Editing a nanobody against a Treponema DUF2442 protein

The target was a DUF2442 domain-containing protein from Treponema: MPNTVEYYISKGFDSKAASYFASGRRKPVNVVPQDSFRLIITFDNNEKRLLDMSSYIQKGNVYYILSDKSIFNRCYIDSDGSVCWDKDPNIDSEKDWSNKIDIGADNCYLESKALC

The starting nanobody, numbered sequentially along its chain: QVQLVESGGGLVQAGGSLRLSCAVSGRTSSISVAGWFRQAPGKEREFVATIAWSDDSTLYADSVKGRFTISRDTAKNMVFLQMNSLKIEDTALYYCAVSDFPGGPQDSLDLFAEYWGQGTQVTVSS

Predicted starting complex, target first:
């Protein structure tokens, strides 16, 4: 049966991903930066979740530039529902896509924790 | 904000070769996997091949193993499908697809891919 956890498990998804896909994929609609490289993300079902970015912010990966809190704090949601940052705020990322850093919507959901 | 444009399709005799290209443009920094799918008239869309961005690992449908090769050019954000020893059964509309999500099974990319091209027709004649 499509849209069940059992269906997605049979397709090779792990249990966490299978539950997520069976319940419906979510898109961020709002993001608020917090201390210690955390984000509060509101999804399209009004769910709020906390994403800890500290594991992403490592020397040698694309997210390391976010260790500058002035950059980290300028997060936004793009038209695709991804959480994004501009490397240089004076460059229009719609004209120069190399200036944009992003995390996809599924990862925002699956790597975050519910706010209780 | 991600666009995929396929090219390279056409009419070819059985036993011939074609090379399909997929130009990926726009916001591409989080793309983690790409693939090719095909749909013949009256049939469901089927998996052909995928390539992971992290290590270039590939996966192929059994029906195309040894004949088709997926590859990519990281500098140009291009994905390719080299199709050799083409058979009449390979006639289909071929689509490229990409996903930001690294956690899905490669042979089920169609279940989670966010971005799809419009497709390029491959027709194999006898």
């Amino acid at each position: 049966m499509p849209n069940t956890v059992e269906y997605y498990i049979s397709k090779g998804f792990d249990s966490k991903a299978a539950s997520y896909f069976a319940s419906g994929r979510r898109k961020p609609v709002n993001v608020v930066p917090q201390d210690s490289f955390r984000l509060i993300i509101t999804f399209d079902n009004n769910e709020k979740r906390l994403l800890d970015m500290s594991s992403y912010i490592q020397k040698g990966n694309v997210y390391y530039i976010l260790s500058d809190k002035s950059i980290f704090n300028r997060c936004y949601i793009d038209s695709d529902g991804s959480v994004c940052w501009d490397k240089d705020p004076n460059i229009d990322s719609e004209k120069d896509w190399s200036n944009k850093i992003d995390i996809g919507a599924d990862n925002c959901y699956l790597e975050s924790k519910a706010l209780c | 904000q991600v666009q995929l444009v396929e090219s390279g399709g056409g009419l070819v005799q059985a036993g011939g070769s074609l090379r399909l290209s997929c130009a990926v443009s726009g916001r591409t920094s989080s793309i983690s996997v790409a693939g090719w799918f095909r749909q013949a008239p009256g049939k469901e869309r089927e998996f052909v091949a995928t390539i992971a961005w992290s290590d270039d690992s590939t996966l192929y449908a059994d029906s195309v193993k040894g004949r088709f090769t997926i590859s990519r050019d990281t500098a140009k954000n291009m994905v390719f499908l080299q199709m050799n020893s083409l058979k009449i059964e390979d006639t289909a509309l071929y689509y490229c697809a990409v996903s930001d999500f690294p956690g899905g099974p490669q042979d089920s990319l169609d279940l989670f891919a966010e971005y799809w091209g419009q497709g390029t027709q491959v027709t194999v004649s006898s």

All structures and binding outcomes here were computed, and none was checked by experiment.

Variant 1 gave the nanobody glutamine in place of Gly26, lysine in place of Arg27 and leucine in place of Phe101. It was predicted to bind far worse than the baseline, our starting design, and had no reliable pose. In CDR1, Arg27 had formed salt bridges with the target's Asp78, Asp80 and Asp102. In CDR3, Phe101 had rested against target Phe21, Asp106 and Leu110. Lysine keeps the charge but offers fewer hydrogen bonds, and leucine is smaller than the ring, so either could have mattered.

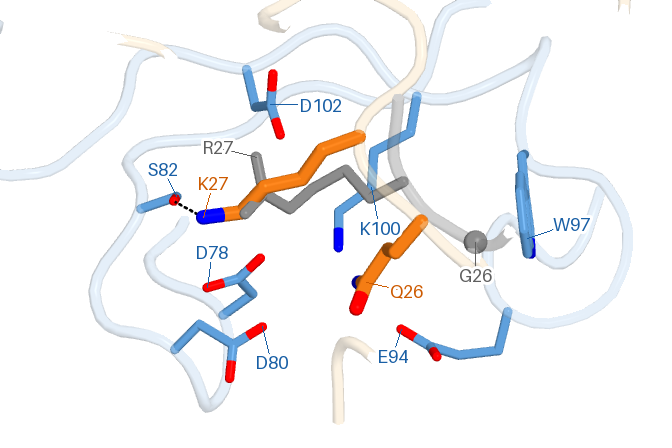
Lysine in place of Arg27 and glutamine in place of Gly26 near target Asp78, Asp80 and Asp102, with old side chains gray, new ones orange and target residues blue. The close-ups each come from a single predicted structure, whose polar contacts are dashed; the text counts only contacts that most of the models share.

Variant 2 had glutamine in place of Gly26, tyrosine in place of Arg27, aspartate in place of Ser30 and glycine in place of Pro102. The calculation strongly disfavored it and left its placement uncertain. Ser30 had hydrogen-bonded to target Asp102, so removing a positive charge and adding a negative one plausibly set CDR1 against that acidic patch.

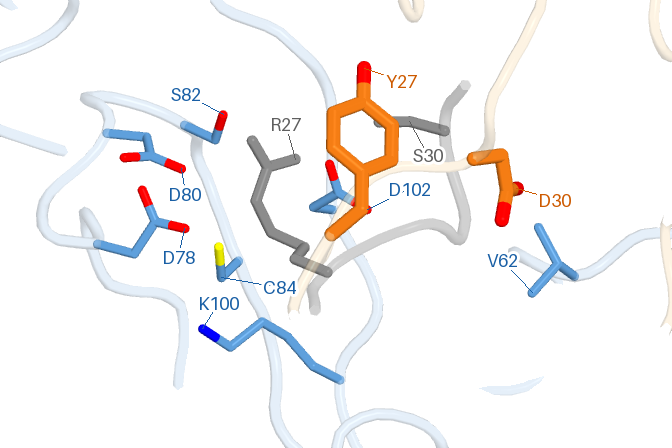
Tyrosine in place of Arg27 and aspartate in place of Ser30, overlaid on the earlier pose near target Asp78, Asp80 and Asp102.

Variant 3 introduced glycine in place of Ser29, asparagine in place of Asp100 and methionine in place of Phe101. It underperformed badly in silico, with no dependable pose. Losing Ser29's hydrogen bond to target Asp102 and the ring at 101 may have outweighed any relief from neutralizing the binder's Asp100, which had sat near that same acid.

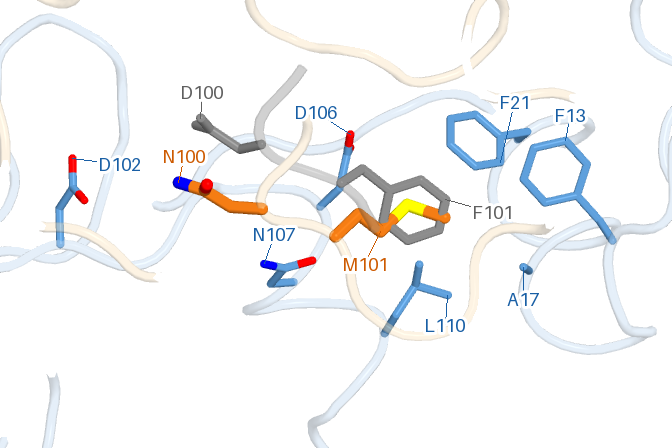
Methionine in place of Phe101 and asparagine in place of Asp100, near target Phe21, Asp102 and Leu110.

Variant 4 carried glutamate in place of Arg27, arginine in place of Ser30, glutamate in place of Asp100 and methionine in place of Leu111. The predicted effect was strongly negative, and the pose was unresolved. Reversing a charge that had faced three target aspartates was the obvious suspect, though Leu111's packing against target Lys11 and Phe13 may also have suffered.

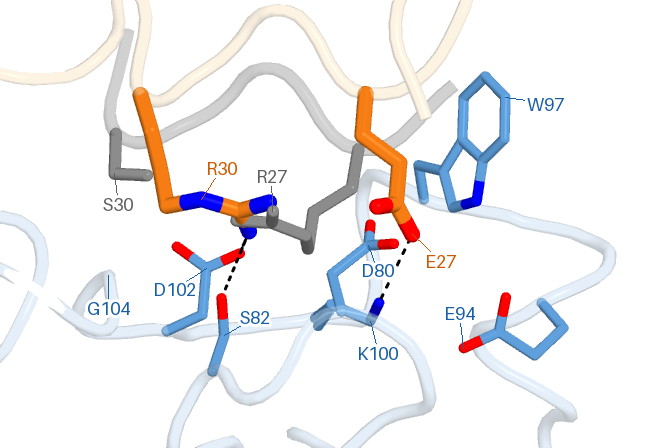
Glutamate in place of Arg27 and arginine in place of Ser30, near target Asp80 and Asp102.

Variant 5 used asparagine in place of Arg27, valine in place of Phe101, glutamate in place of Ser108 and aspartate in place of Phe112. It was expected to be a much weaker binder and could not be placed reliably. Phe112 had nestled against target Phe13 and Phe21, an oily surface ill suited to aspartate. The ring at 101, the charge at 27 and the hydroxyl available at 108 went too.

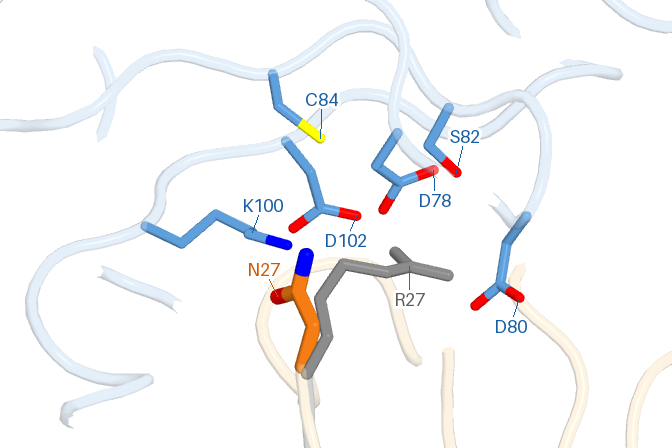
Asparagine in place of Arg27, overlaid on the earlier pose near target Asp78, Asp80 and Asp102.

Variant 6 put serine in place of Gly26, tyrosine in place of Ser29 and serine in place of Asp100. Predicted binding was essentially unchanged, and the starting design remained the baseline. Ser100 shed an unfavorable charge and gained a backbone hydrogen bond to target Asn107. However, Tyr29 only grazed target Asp102, and Arg27 lost two salt bridges. Gains and losses may have canceled.

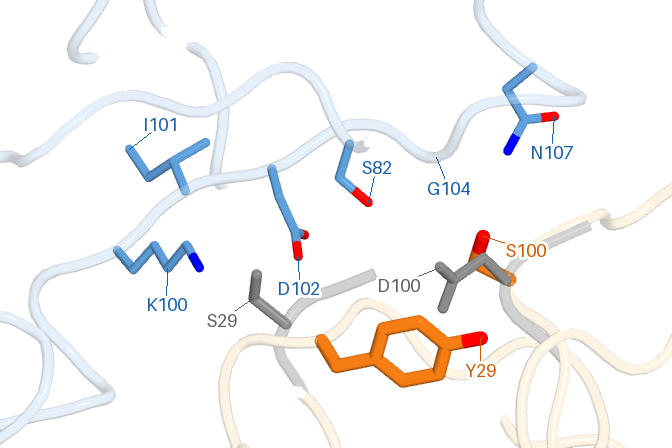
Serine in place of Asp100 and tyrosine in place of Ser29, near target Asp102 and Asn107.

Variant 7 had histidine in place of Ser29, isoleucine in place of Val33 and tyrosine in place of Phe101. It outperformed the baseline in silico and replaced it. His29 traded the bond to target Asp102 for packing against target Val62 and Ile101 and a hydrogen bond to the backbone of target Lys100. Tyr101 kept phenylalanine's partners, and Ile33 made no lasting contact. Histidine, both flat and polar, offered the likeliest explanation, but was not tested alone.

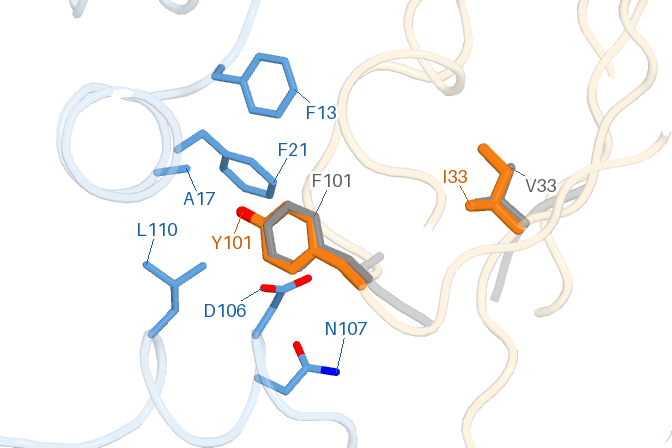
Tyrosine in place of Phe101 and isoleucine in place of Val33, with target Phe21, Asp106 and Leu110.

Variant 8 brought arginine in place of Pro102 and aspartate in place of Glu114, both in CDR3. The calculation favored it, making it the new baseline. Proline had merely brushed target Asn107. Arginine packed against and hydrogen-bonded to target Tyr56 and Asn107, and formed a salt bridge with target Glu111. Asp114 preserved a salt bridge to target Arg25, so the gain probably came from the long, charged side chain at 102.

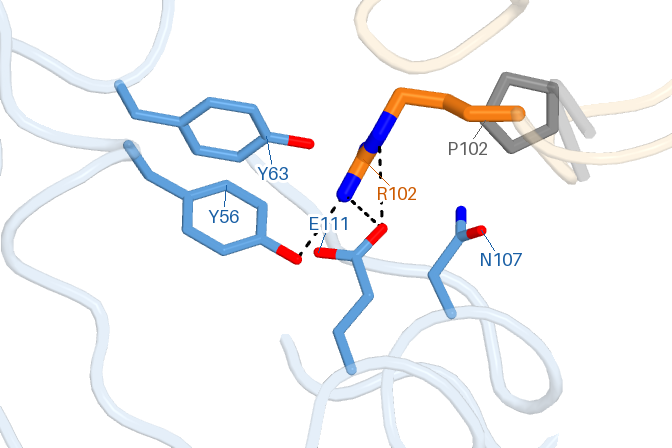
Arginine in place of Pro102, with target Tyr56, Asn107 and Glu111.

Variant 9 added methionine in place of Ala34, arginine in place of Asp100 and tyrosine in place of Gly103. It was predicted to bind worse and was set aside. The contacts did not explain why. Arg100 turned repulsion from target Asp102 into a salt bridge, Tyr103 hydrogen-bonded to target Glu111, and Met34 stayed off the interface. Perhaps the loop needed glycine's flexibility.

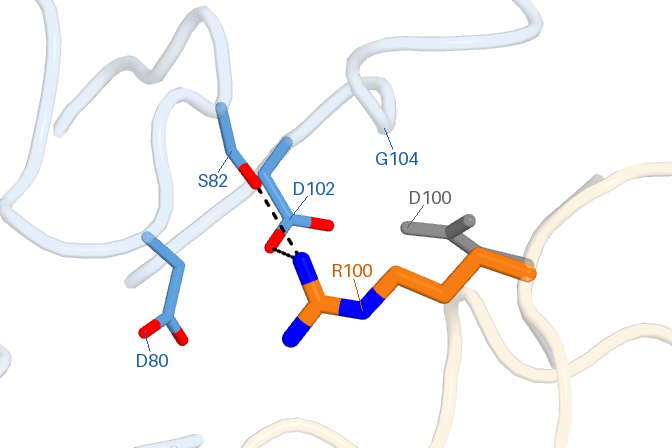
Arginine in place of Asp100, near target Ser82 and Asp102.

Variant 10 restored phenylalanine in place of Tyr101, proline in place of Arg102 and glutamate in place of Asp114. Its predicted effect was negative, so the baseline stood. Phe101 reached additional target residues, Phe13 and Ala17, and Glu114 kept its salt bridge. Proline, however, gave up the bonds to target Tyr56, Asn107 and Glu111, strengthening the case for Arg102.

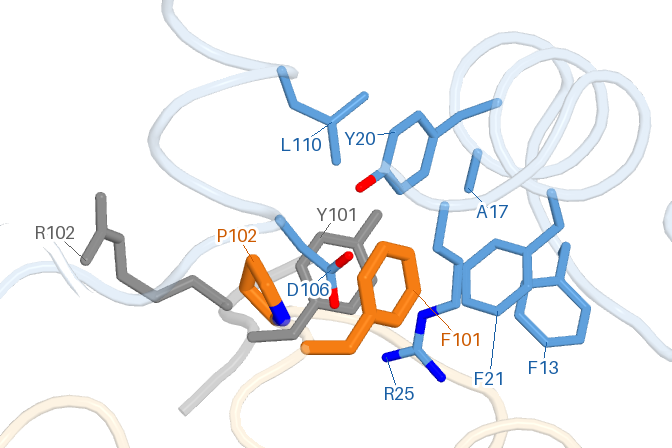
Phenylalanine in place of Tyr101 and proline in place of Arg102, with target Phe13, Ala17 and Phe21.

Variant 11 had leucine in place of Arg27, glycine in place of Arg102 and leucine in place of Pro105. It was heavily disfavored by the calculation, which found no convincing pose. It removed two arginines that had paired with target acids, along with a proline that had lain against target Gly12 and Phe13. Their separate costs could not be distinguished.

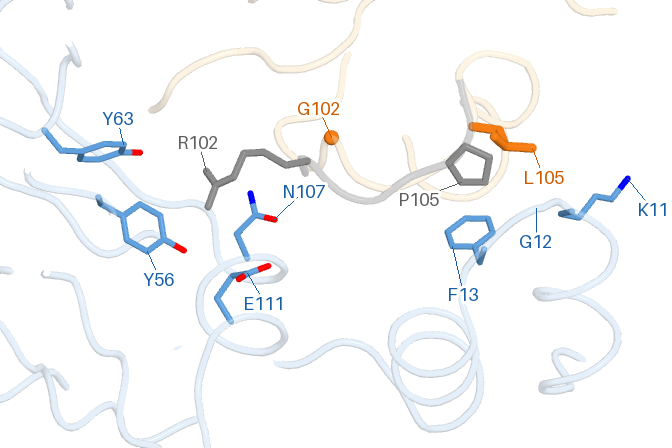
Glycine in place of Arg102 and leucine in place of Pro105, near target Phe13, Tyr56 and Glu111.

Variant 12 combined methionine in place of Ala34, glycine in place of Asp56, arginine in place of Asp100 and methionine in place of Gln106. It was expected to be a stronger binder and became the baseline. Among the edited residues, only Arg100 touched the target steadily, pairing with Asp102, hydrogen-bonding to Ser82 and packing against Gly104. Met34 and Arg100 had also appeared in variant 9, so the different outcome pointed to a penalty from Tyr103, indirect help from Gly56 or Met106, or both.

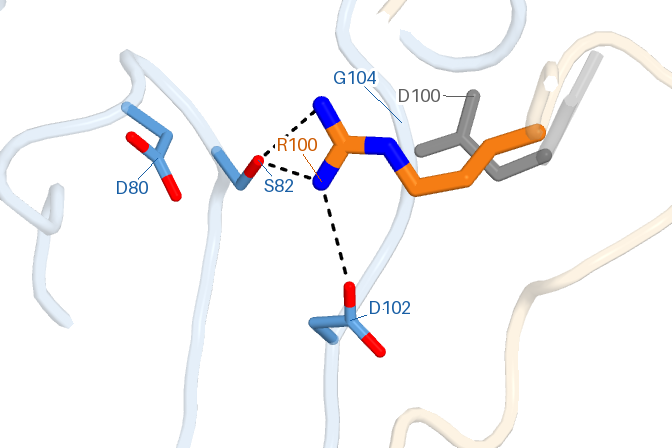
Arginine in place of Asp100, with target Ser82, Asp102 and Gly104.

Variant 13 introduced isoleucine in place of Thr28, arginine in place of Ser30, glycine in place of Leu111 and glutamine in place of Tyr115. It underperformed by a wide margin in silico. Arg30 gained a salt bridge with target Asp102, but Ile28 lost a hydrogen bond to it and Gln115 lost one to target Asp80. Gly111 kept only a backbone bond where leucine had packed against target Tyr7, Tyr8, Lys11 and Phe13. One new charge pair apparently could not repay those losses.

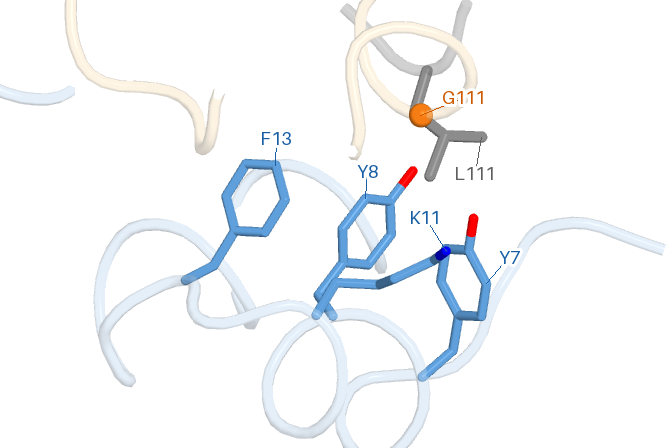
Glycine in place of Leu111, with target Tyr7, Tyr8, Lys11 and Phe13.

Variant 14 carried proline in place of Arg27, tyrosine in place of His29, histidine in place of Tyr101 and glutamate in place of Phe112. Predicted binding was much worse. Tyr29 and His101 both hydrogen-bonded to target Asp102, but His101 had left target Phe21 and Leu110, and Glu112 no longer reached target Phe13. Uncovering that hydrophobic surface was probably costly. Pro27 touched target Trp97, as Arg27 now did, though it may have constrained the loop.

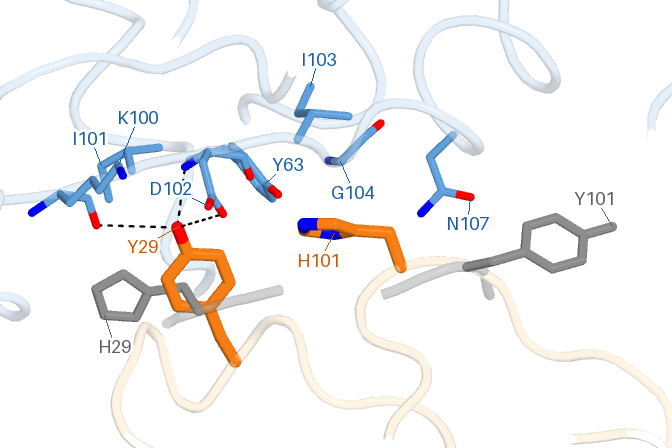
Tyrosine in place of His29 and histidine in place of Tyr101, near target Lys100, Asp102 and Asn107.

Variant 15 put aspartate in place of Arg100 and threonine in place of Arg102. The calculation disfavored it. Both residues still bonded to target Asn107, but the salt bridges to target Asp102 and Glu111 disappeared, and Asp100 sat near another acid, target Asp106. This stretch of CDR3 seemed better served by long, positive side chains.

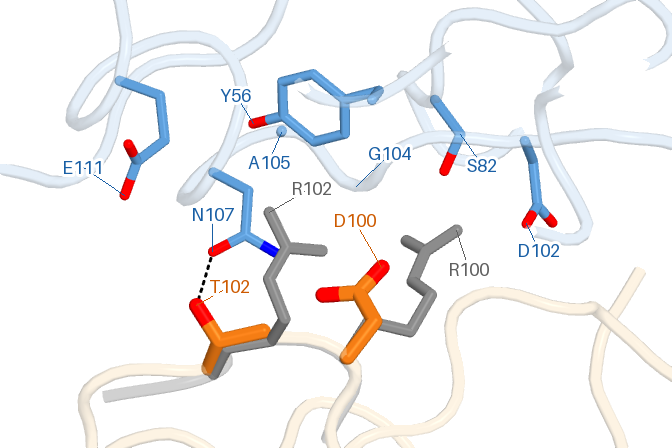
Aspartate in place of Arg100 and threonine in place of Arg102, near target Tyr56, Asp102 and Glu111.

The best design was variant 12, which included the edits of variants 7 and 8. It had a confidently modelled interface and was predicted to bind far better than the start: QVQLVESGGGLVQAGGSLRLSCAVSGRTHSISIMGWFRQAPGKEREFVATIAWSDGSTLYADSVKGRFTISRDTAKNMVFLQMNSLKIEDTALYYCAVSRYRGGPMDSLDLFADYWGQGTQVTVSS

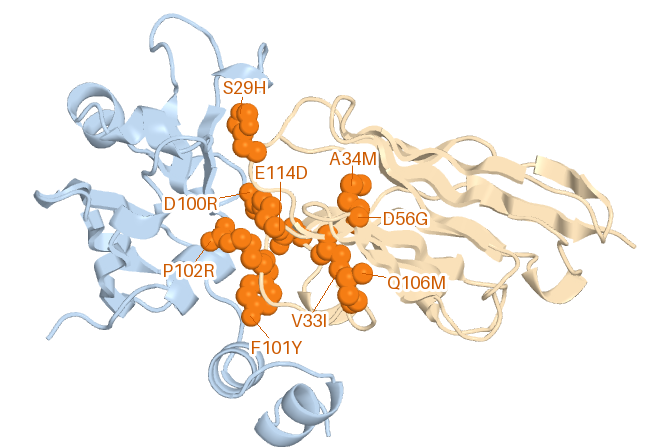
The final complex, with the target pale blue, the nanobody pale orange and side chains that differ from the start as orange spheres.

Although edits always came in groups, the predictions favored a consistent pattern. The target's acids called for arginines at binder positions 100 and 102, and for small hydroxyl side chains at 28 and 30 beside target Asp102. Its hydrophobic surface around Phe13, Phe21 and Leu110 suited tyrosine or phenylalanine at binder position 101, together with Pro105, Leu111 and Phe112. Binder His29 supplied both packing and a hydrogen bond, an acid at 114 paired with target Arg25, and Tyr115 reached target Asp80.

The calculations also favored keeping the binder's Arg27. Every variant that replaced it fared far worse, although its salt bridges were absent from the final model and its role remained uncertain. They argued against adding acids opposite the target's aspartates, shrinking or charging the hydrophobic anchors, and, more tentatively, putting bulk at binder position 103.